The target was a helix-turn-helix conjugative transposon-like domain-containing protein from Paenibacillaceae.

Target sequence: MEAQNDPRVVPDDEFLTLLHRAKQNDPEAVLQLIELYKGDILRVSKYIHSPAEDAVSDIILEFLELIKEQEDQDK

Starting antibody Fv, numbered sequentially along each chain: VH: QVQLQQPGAELVRPGASVKLSCKASGYPIIFHYMNWFKQRPDQGLEWIGRIRAVFRLIHYNQKFKDKAILTVDRSSSTAYMQLSSLTSEDSAVYYCTRERMSLSGPVILEYWGQGTSVTVSS VL: DVVMTQTPLSLPVSLGDQASISCRSSQTLLDSDGNTNLHWYLQKPGQSPKLLIYKVSNRASGVPDRFSGSGSGTDFTLKISRVEAEDLGVYFCSQDLHDPPTFGGGTKLEIK

Co-folded model of the target and the binder:
């Protein structure tokens, strides 16, 4: 028996689908990815010497750029 | 399907450095934490550190802060751990392992490489 | 560092027996969100560790229901209701609430 139905687990195929949709500028997929990484985004923001809102925004922007670059590099 | 490929063995001289590889397939490497562990013949598993390259987040066990350097090469989909100033105490099996993606809570190590056996020849 | 103490160090059994492995942590593993951050791994001979149970009692994918975990705070137990040959190996408990994450010394499950 397995815990595949744990609502806090994101299966790998679901994650890859979210990533693909975000590469295609699907706003719902983008928001889900930001929510998925919220803990790390907030954690990193604490080590940036700027106002918290600006730090979080900069991290999210870089994250989205890396999602787009990953598509270009997957070959 | 997620796979982590490690070379089986490395033979190195005392005082040298070695760069251990962990090639990831089945997922984009920068988006998940990659963890590294040391296991000596006495069966102890020691956590060395973890890296999530998308955010440049690198966390080391303080014990290994001056011994190990973790990096990720996105283009080859390969995580690396460099071990420096090798001694017989560094002879061990070293594992890479990827964390499960989860919305909350502690991270769970679901995918493991097969391990690299490092032997430091004294 | 949080010390994870397993008993017994070696557990000889006959096939079909029930097995019970204890793990004690030097600090509570209950976090502020109510999660208990105790996990179990099985390392079969010649293999890497594999996740067996996470957060005390949740079986990982593909783990049979003859494996169950219980406990709270600092005292935890892994039970195997009917040992099969593929269950042989070394069992580790681990915690990842306190930095650094730490593992127990292992319990070797072996025949007779």
């Amino acid at each position: 028996m397995e815990a595949q139905n744990d609502p806090r687990v994101v299966p790998d195929d679901e994650f890859l689908t979210l990533l693909h949709r975000a590469k295609q500028n699907d706003p719902e997929a983008v928001l889900q990815l930001i929510e998925l990484y919220k803990g790390d985004i907030l954690r990193v923001s604490k080590y940036i010497h700027s106002p918290a809102e600006d730090a979080v925004s900069d991290i999210i922007l870089e994250f989205l750029e890396l999602i787009k670059e990953q598509e270009d590099q997957d070959k | 399907q997620v796979q982590l490929q490690q070379p089986g063995a490395e033979l190195v001289r005392p005082g040298a450095s070695v760069k251990l590889s962990c090639k990831a397939s089945g997922y984009p490497i920068i988006f998940h934490y990659m963890n590294w562990f040391k296991q000596r013949p006495d069966q102890g598993l020691e956590w060395i550190g973890r890296i999530r390259a998308v955010f440049r987040l690198i966390h080391y066990n303080q014990k290994f802060k001056d011994k190990a350097i973790l990096t990720v090469d996105r283009s080859s989909s390969t995580a690396y751990m460099q071990l420096s100033s090798l001694t017989s105490e560094d002879s061990a099996v070293y594992y890479c392992t990827r964390e499960r993606m989860s919305l909350s809570g502690p991270v769970i190590l679901e995918y493991w490489g097969q391990g690299t056996s490092v032997t430091v020849s004294s | 560092d949080v010390v994870m103490t397993q008993t017994p160090l070696s557990l000889p059994v006959s096939l079909g027996d029930q097995a019970s492995i204890s793990c004690r942590s030097s600090q509570t593993l209950l976090d502020s969100d109510g999660n208990t951050n105790l996990h179990w791994y099985l390392q079969k001979p010649g293999q890497s560790p594999k996740l067996l149970i996470y957060k005390v009692s949740n079986r990982a994918s593909g783990v049979p229901d003859r494996f169950s975990g219980s406990g709270s705070g600092t005292d935890f137990t892994l039970k195997i209701s009917r040992v099969e040959a593929e269950d042989l190996g070394v069992y580790f408990c681990s915690q990842d609430l306190h930095d650094p994450p730490t593992f127990g010394g292992g319990t070797k499950l072996e025949i007779k």

All structures and binding outcomes here were computed by a model, not measured.

## Candidate 1: VH position 55

We began with VH Phe55→Tyr in CDR-H2, and it was a far poorer predicted binder than its parent, the starting design. The phenylalanine had nestled among target Tyr37, Asp40, Ile41, Ile59 and Phe63. With tyrosine, the model could not place the antibody reliably. This largely hydrophobic pocket may have had no room for a hydroxyl.

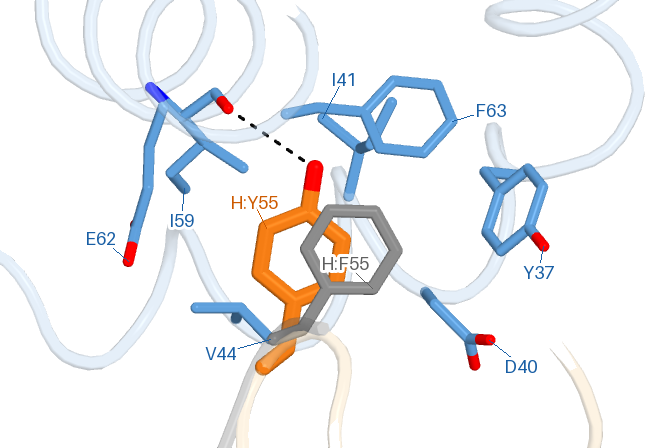
VH Phe55→Tyr, old side chain gray and new orange, with target residues including Tyr37, Ile41 and Phe63 in blue. Here and below, any dashes link polar atoms that lie close in one sampled model; some don't hold up in repeat predictions, and the text doesn't count them.

## Candidate 2: Both second loops

VH Arg52→Tyr with VL Ala60→Tyr made binding far less likely, by the model. The arginine had rested on target Tyr37 and formed a salt bridge with Asp40, whereas the alanine only grazed the target. Neither tyrosine found a lasting contact. Losing the charge pair was the likelier cause, though the mutations were not separated.

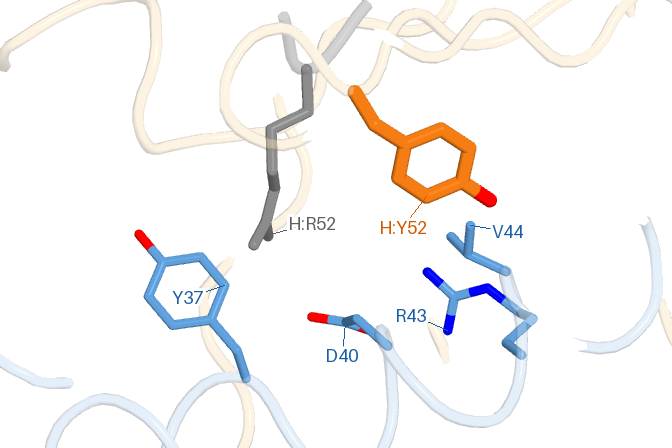
VH Arg52→Tyr beside target Tyr37 and Asp40.

## Candidate 3: VH position 100

Next came VH Arg100→Asn in CDR-H3, a better predicted binder and our new parent. Both side chains lay against target Val9. Nearby, VH Pro106 gained contact with target Asp6, while some contacts with target Arg8 disappeared. Perhaps the shorter, neutral residue let the loop settle differently.

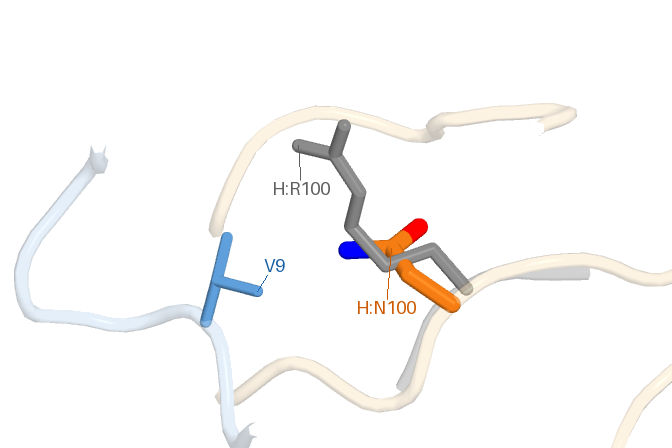
VH Arg100→Asn next to target Val9.

## Candidate 4: VH positions 26 and 55

Combining VH Gly26→Ile with VH Phe55→Leu gave a poorer predicted binder. The isoleucine, in CDR-H1, made no stable contact. The leucine kept target Asp40 and Ile41 but no longer reached Tyr37, Ile59 or Phe63, suggesting that it underfilled the pocket.

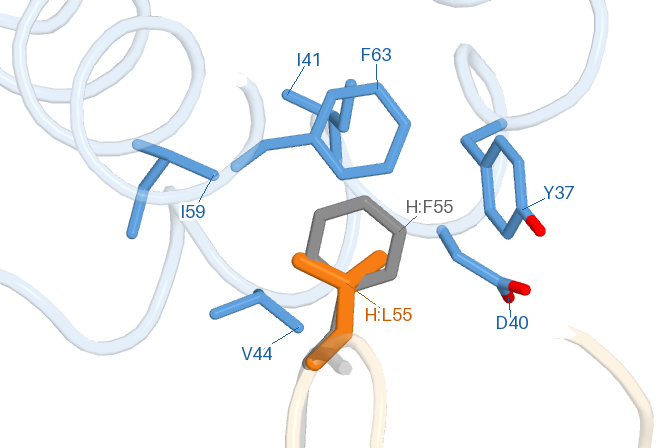
VH Phe55→Leu among target Tyr37, Ile41, Ile59 and Phe63.

## Candidate 5: VH positions 57 and 101

With VH Leu57→Met and VH Met101→Tyr, the antibody was less likely to bind, by the model. VH Met57 only skimmed target Asp40 and Val44, where leucine had packed. VH Tyr101 kept the backbone hydrogen bond to target Val10 and added a bond to the Leu36 backbone, but left Phe15. Either loss of packing could have outweighed that gain.

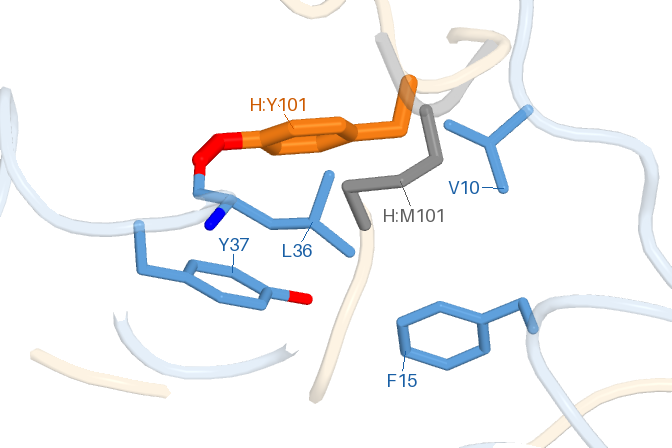
VH Met101→Tyr with target Val10, Phe15, Leu36 and Tyr37.

## Candidate 6: Across four loops

VH Gly26→Thr, Leu57→Trp and Leu103→Met, together with VL Arg59→Tyr, yielded a poorer predicted binder. The tryptophan left target Asp40 for Arg43 and Tyr47 while keeping Val44, and the methionine exchanged target Glu35 for Gln32. The other new residues held no contact. Extra bulk at VH 57 was one possible cause.

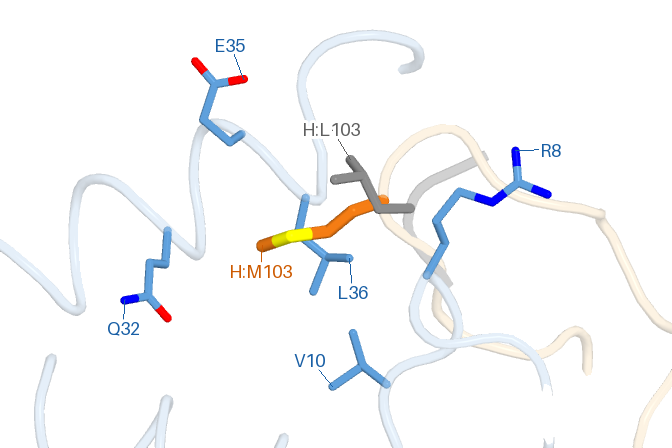
VH Leu103→Met near target Arg8, Gln32, Glu35 and Leu36.

## Candidate 7: All three VH loops

VH Phe31→Ser, Arg52→Asp, Leu57→Tyr and Pro106→Leu left the antibody far less likely to bind, by the model. No dependable complex emerged, so we had only the old contacts to read. Serine removed a ring seated against target Phe15, Leu19, Phe63 and Ile67. Aspartate reversed the charge facing target Asp40, plausibly turning attraction into repulsion.

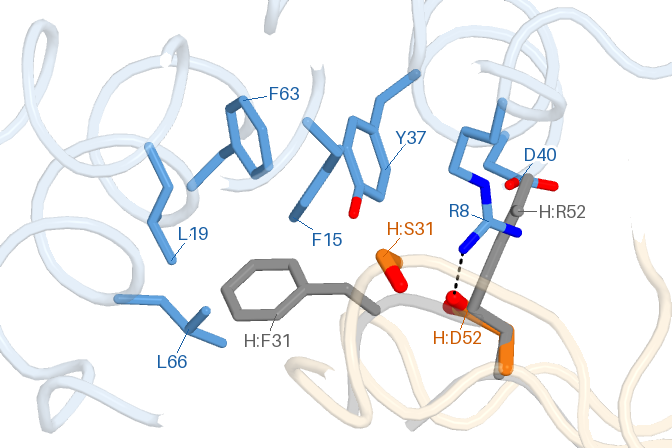
VH Phe31→Ser and Arg52→Asp with target Phe15, Leu19, Tyr37, Asp40 and Phe63.

## Candidate 8: VH positions 101 and 104

VH Met101→Leu with VH Ser104→Gly yielded a better predicted binder, and both CDR-H3 mutations were carried forward. Their backbone hydrogen bonds, to target Val10 and Arg8 respectively, survived. Leucine leaned on target Phe15 and Leu36, where methionine had met Val10, Phe15 and Tyr37. Its branched shape may have fitted better, or glycine may have eased the turn.

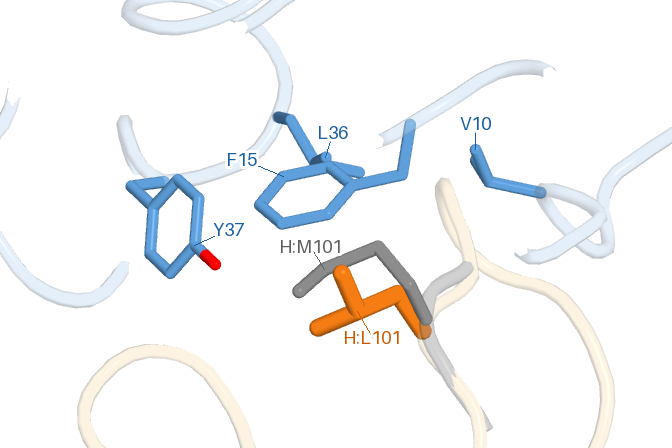
VH Met101→Leu among target Val10, Phe15, Leu36 and Tyr37.

## Candidate 9: VH position 103

VH Leu103→Gly left predicted binding about the same, so the parent stayed. Packing against target Glu35 and Leu36 vanished, but the backbone hydrogen bond to Arg8 remained. The side chain apparently contributed little overall, despite touching the target.

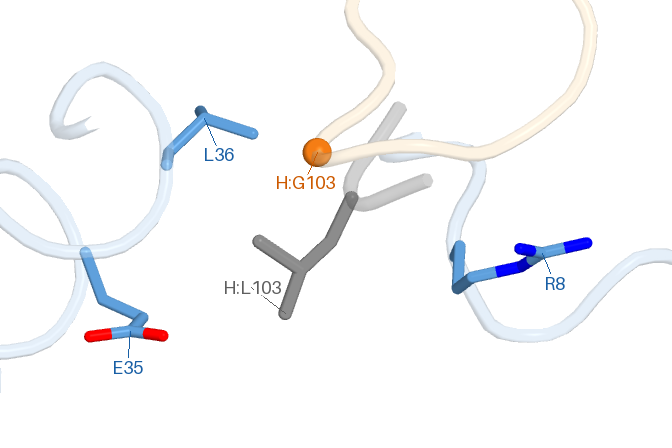
VH Leu103→Gly beside target Arg8, Glu35 and Leu36.

## Candidate 10: VL position 59

The model found VL Arg59→Tyr about as likely to bind as the parent, and it was not kept. This CDR-L2 residue went from brushing target Asn5 to brushing Met1 and Glu2, probably too peripheral a change to matter.

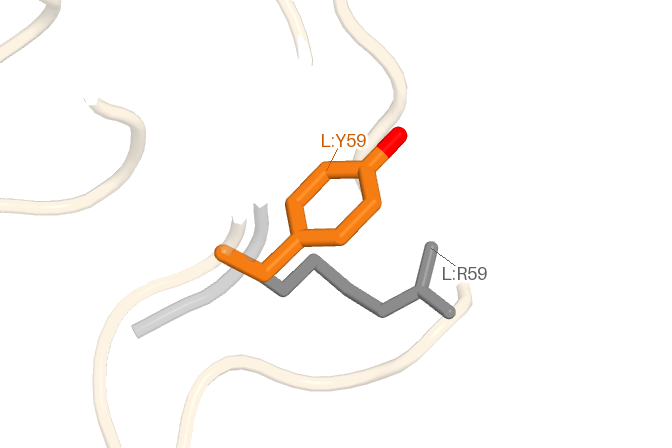
VL Arg59→Tyr, with no target residue near enough to draw.

## Candidate 11: Three VH sites and VL 35

VH Val54→Asp, Leu103→Met and Tyr111→Gln, plus VL Asn35→Arg, produced a far poorer predicted binder. The model gave no trustworthy arrangement of the complex. The valine had sat against target Phe63, and burying a carboxylate there would probably have been costly, although that mutation was never tested alone.

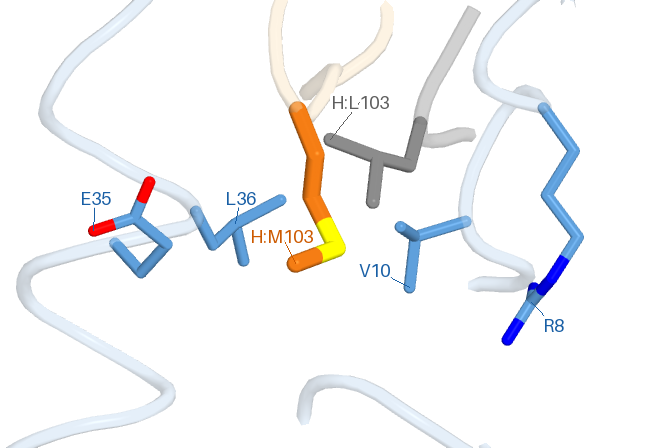
VH Leu103→Met with target Arg8, Val10, Glu35 and Leu36.

## Candidate 12: VH positions 30, 56, 102 and 104

Binding became less likely, by the model, after VH Ile30→Pro, Arg56→Gln, Ser102→Ala and Gly104→Leu. In that order, they gave up packing on target Leu66, a salt bridge to Glu62, packing on Val9 and a backbone hydrogen bond to Arg8. Each new residue made only glancing contact, so the cost may have been shared.

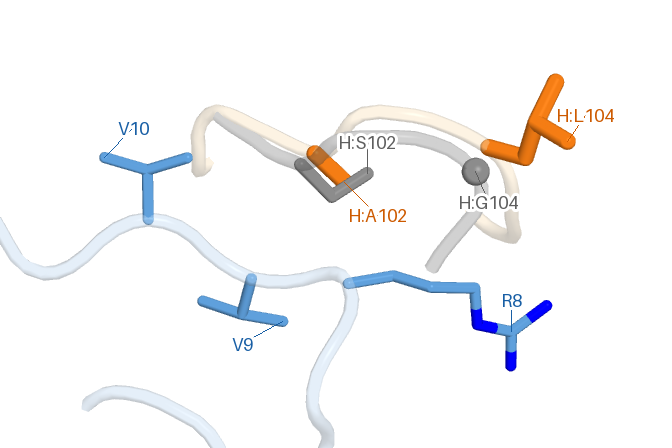
VH Ser102→Ala and Gly104→Leu along target Arg8, Val9 and Val10.

## Candidate 13: VH position 111

VH Tyr111→Phe, at the end of CDR-H3, was neither a better nor a poorer predicted binder, and the parent stood. Both rings merely skirted target Asp12, so the hydroxyl seemed dispensable in this parent.

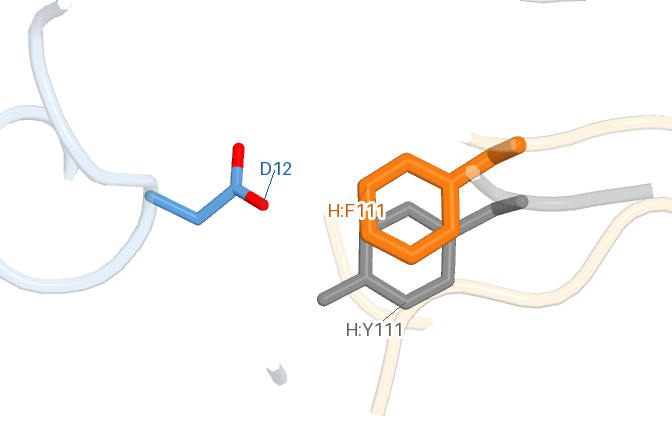
VH Tyr111→Phe near target Asp12.

## Candidate 14: CDR-H2, CDR-H3 and CDR-L1

VH Phe55→Ile, Asn100→Ile and Gly104→Arg came with VL Asn35→Asp, and the result was a poorer predicted binder. The aspartate gained a salt bridge to target Arg8, but VH Arg104 put a like charge beside that same arginine. VH Ile100 still met target Val9, while VH Ile55 lost target Tyr37, Ile41 and Ile59. Repulsion and an emptier pocket may have outweighed the new bridge.

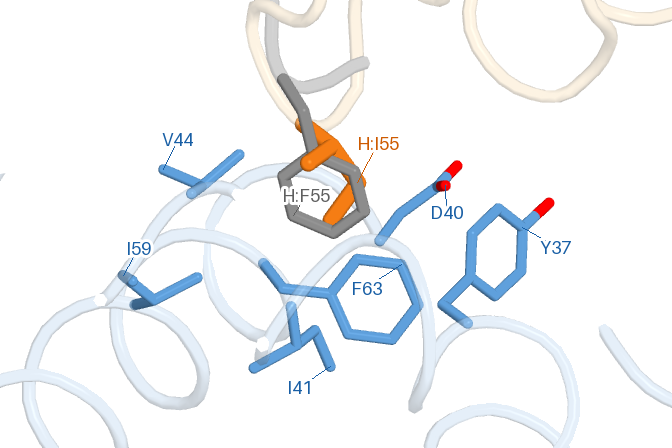
VH Phe55→Ile among target Tyr37, Asp40, Val44 and Phe63.

## Candidate 15: VL position 101

VL Pro101→Leu in CDR-L3 made no appreciable difference to predicted binding and was dropped. Neither residue engaged the target. Contacts came and went elsewhere, including a new salt bridge from VL Lys55 to target Asp6, without net benefit.

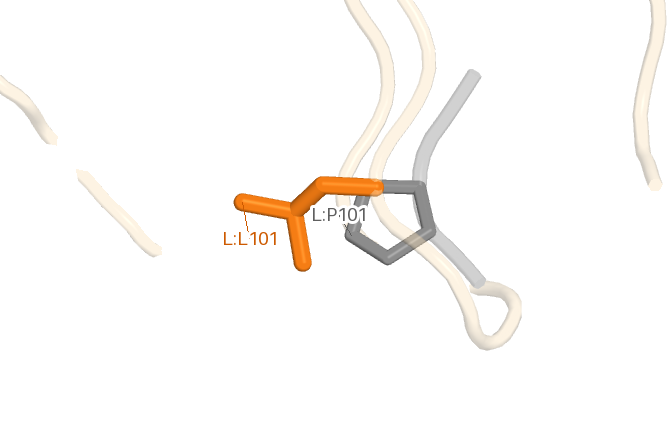
VL Pro101→Leu, with no target residue within drawing range.

## Candidate 16: VH positions 32, 56, 100 and 101

An antibody carrying VH His32→Phe, Arg56→Gly, Asn100→Ile and Leu101→Glu was far less likely to bind, by the model. It shifted on the target. VH Phe32 retained target Phe15, but the glycine and isoleucine made no steady contact. The glutamate lost the backbone bond to target Val10 and the packing on Phe15 and Leu36, suggesting that charge suited this hydrophobic patch badly.

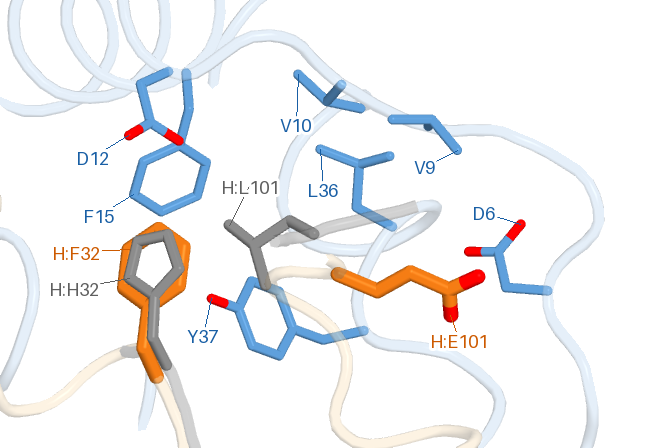
VH Leu101→Glu and His32→Phe with target Val10, Phe15 and Leu36.

## Candidate 17: VH positions 29, 56, 102 and 103

VH Ile29→Phe, Arg56→Gly, Ser102→Thr and Leu103→Gly gave a better predicted binder, which became the parent. VH 29 stayed out of contact, threonine kept target Val9, and VH Pro28 replaced VH His32 against target Phe15. Yet the salt bridge to target Glu62 and a backbone bond to Arg8 were among several losses. The contacts did not explain this gain, and no single mutation could be credited.

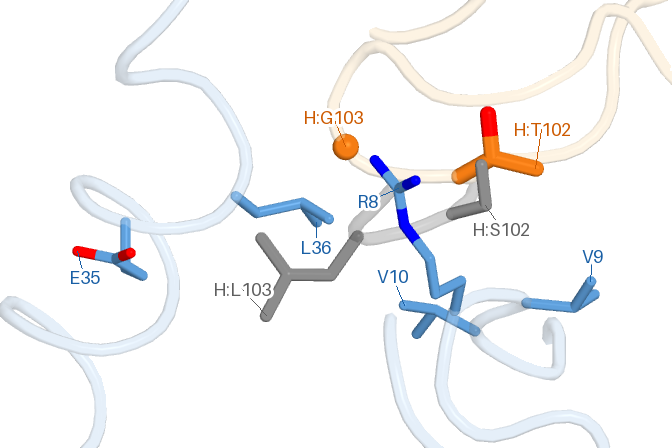
VH Ser102→Thr and Leu103→Gly near target Arg8, Val9 and Leu36.

## Candidate 18: VH position 57

On its own, VH Leu57→Tyr made a poorer predicted binder. Leucine had lain against target Asp40, whereas tyrosine met Arg43. Methionine and tryptophan had also loosened or lost that Asp40 contact, so leucine's compact shape seemed the best fit among those tried.

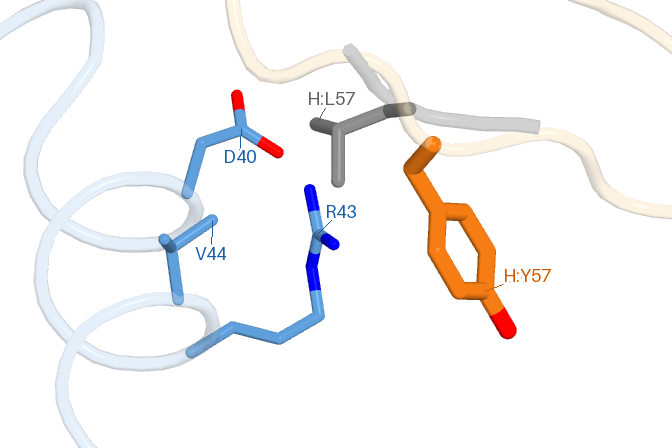
VH Leu57→Tyr beside target Asp40, Arg43 and Val44.

## The resulting design

Candidate 17 was the best overall, and a far better predicted binder than the start. It carried VH Ile29→Phe, Arg56→Gly, Arg100→Asn, Met101→Leu, Ser102→Thr, Leu103→Gly and Ser104→Gly, with VL unchanged, and its interface was modelled with confidence.

Final sequence: VH: QVQLQQPGAELVRPGASVKLSCKASGYPFIFHYMNWFKQRPDQGLEWIGRIRAVFGLIHYNQKFKDKAILTVDRSSSTAYMQLSSLTSEDSAVYYCTRENLTGGGPVILEYWGQGTSVTVSS VL: DVVMTQTPLSLPVSLGDQASISCRSSQTLLDSDGNTNLHWYLQKPGQSPKLLIYKVSNRASGVPDRFSGSGSGTDFTLKISRVEAEDLGVYFCSQDLHDPPTFGGGTKLEIK

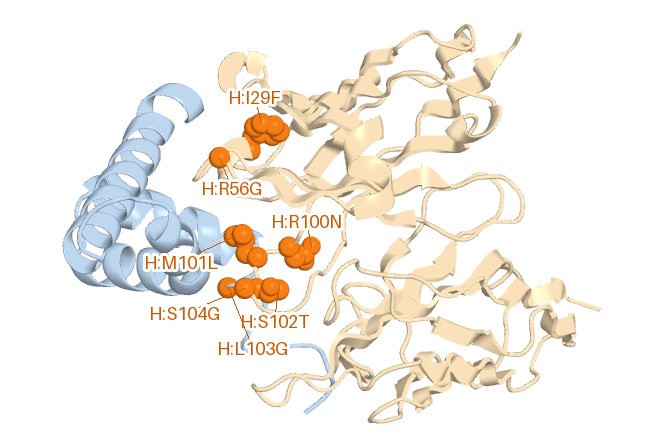
The final complex, target pale blue and antibody pale orange, with side chains that differ from the start as orange spheres.

So what did this target want? Against its helices, the predictions favored phenylalanines at VH 31 and 55, both reaching target Tyr37 and Phe63, flanked by nonpolar VH Pro28, Ile30, Val54 and Leu57. Around them, VH Arg52, Arg74 and Arg98 paired with target Asp40, Glu69 and Asp12, respectively.

Along the target's N-terminal loop, they favored asparagine at VH 100 and, in combination, leucine at VH 101 followed by small residues. That leucine joined a backbone bond to target Val10 with packing on Phe15. VL Asp33 and Lys55 supplied opposite charges for target Arg8 and Asp6.

The predictions argued most directly against tyrosine at VH 55 or 57. From combined mutations, and so less certainly, they also disfavored shrinking either core phenylalanine, replacing VH Arg52, putting acidic residues at VH 54 or 101, and adding bulk at VH 104.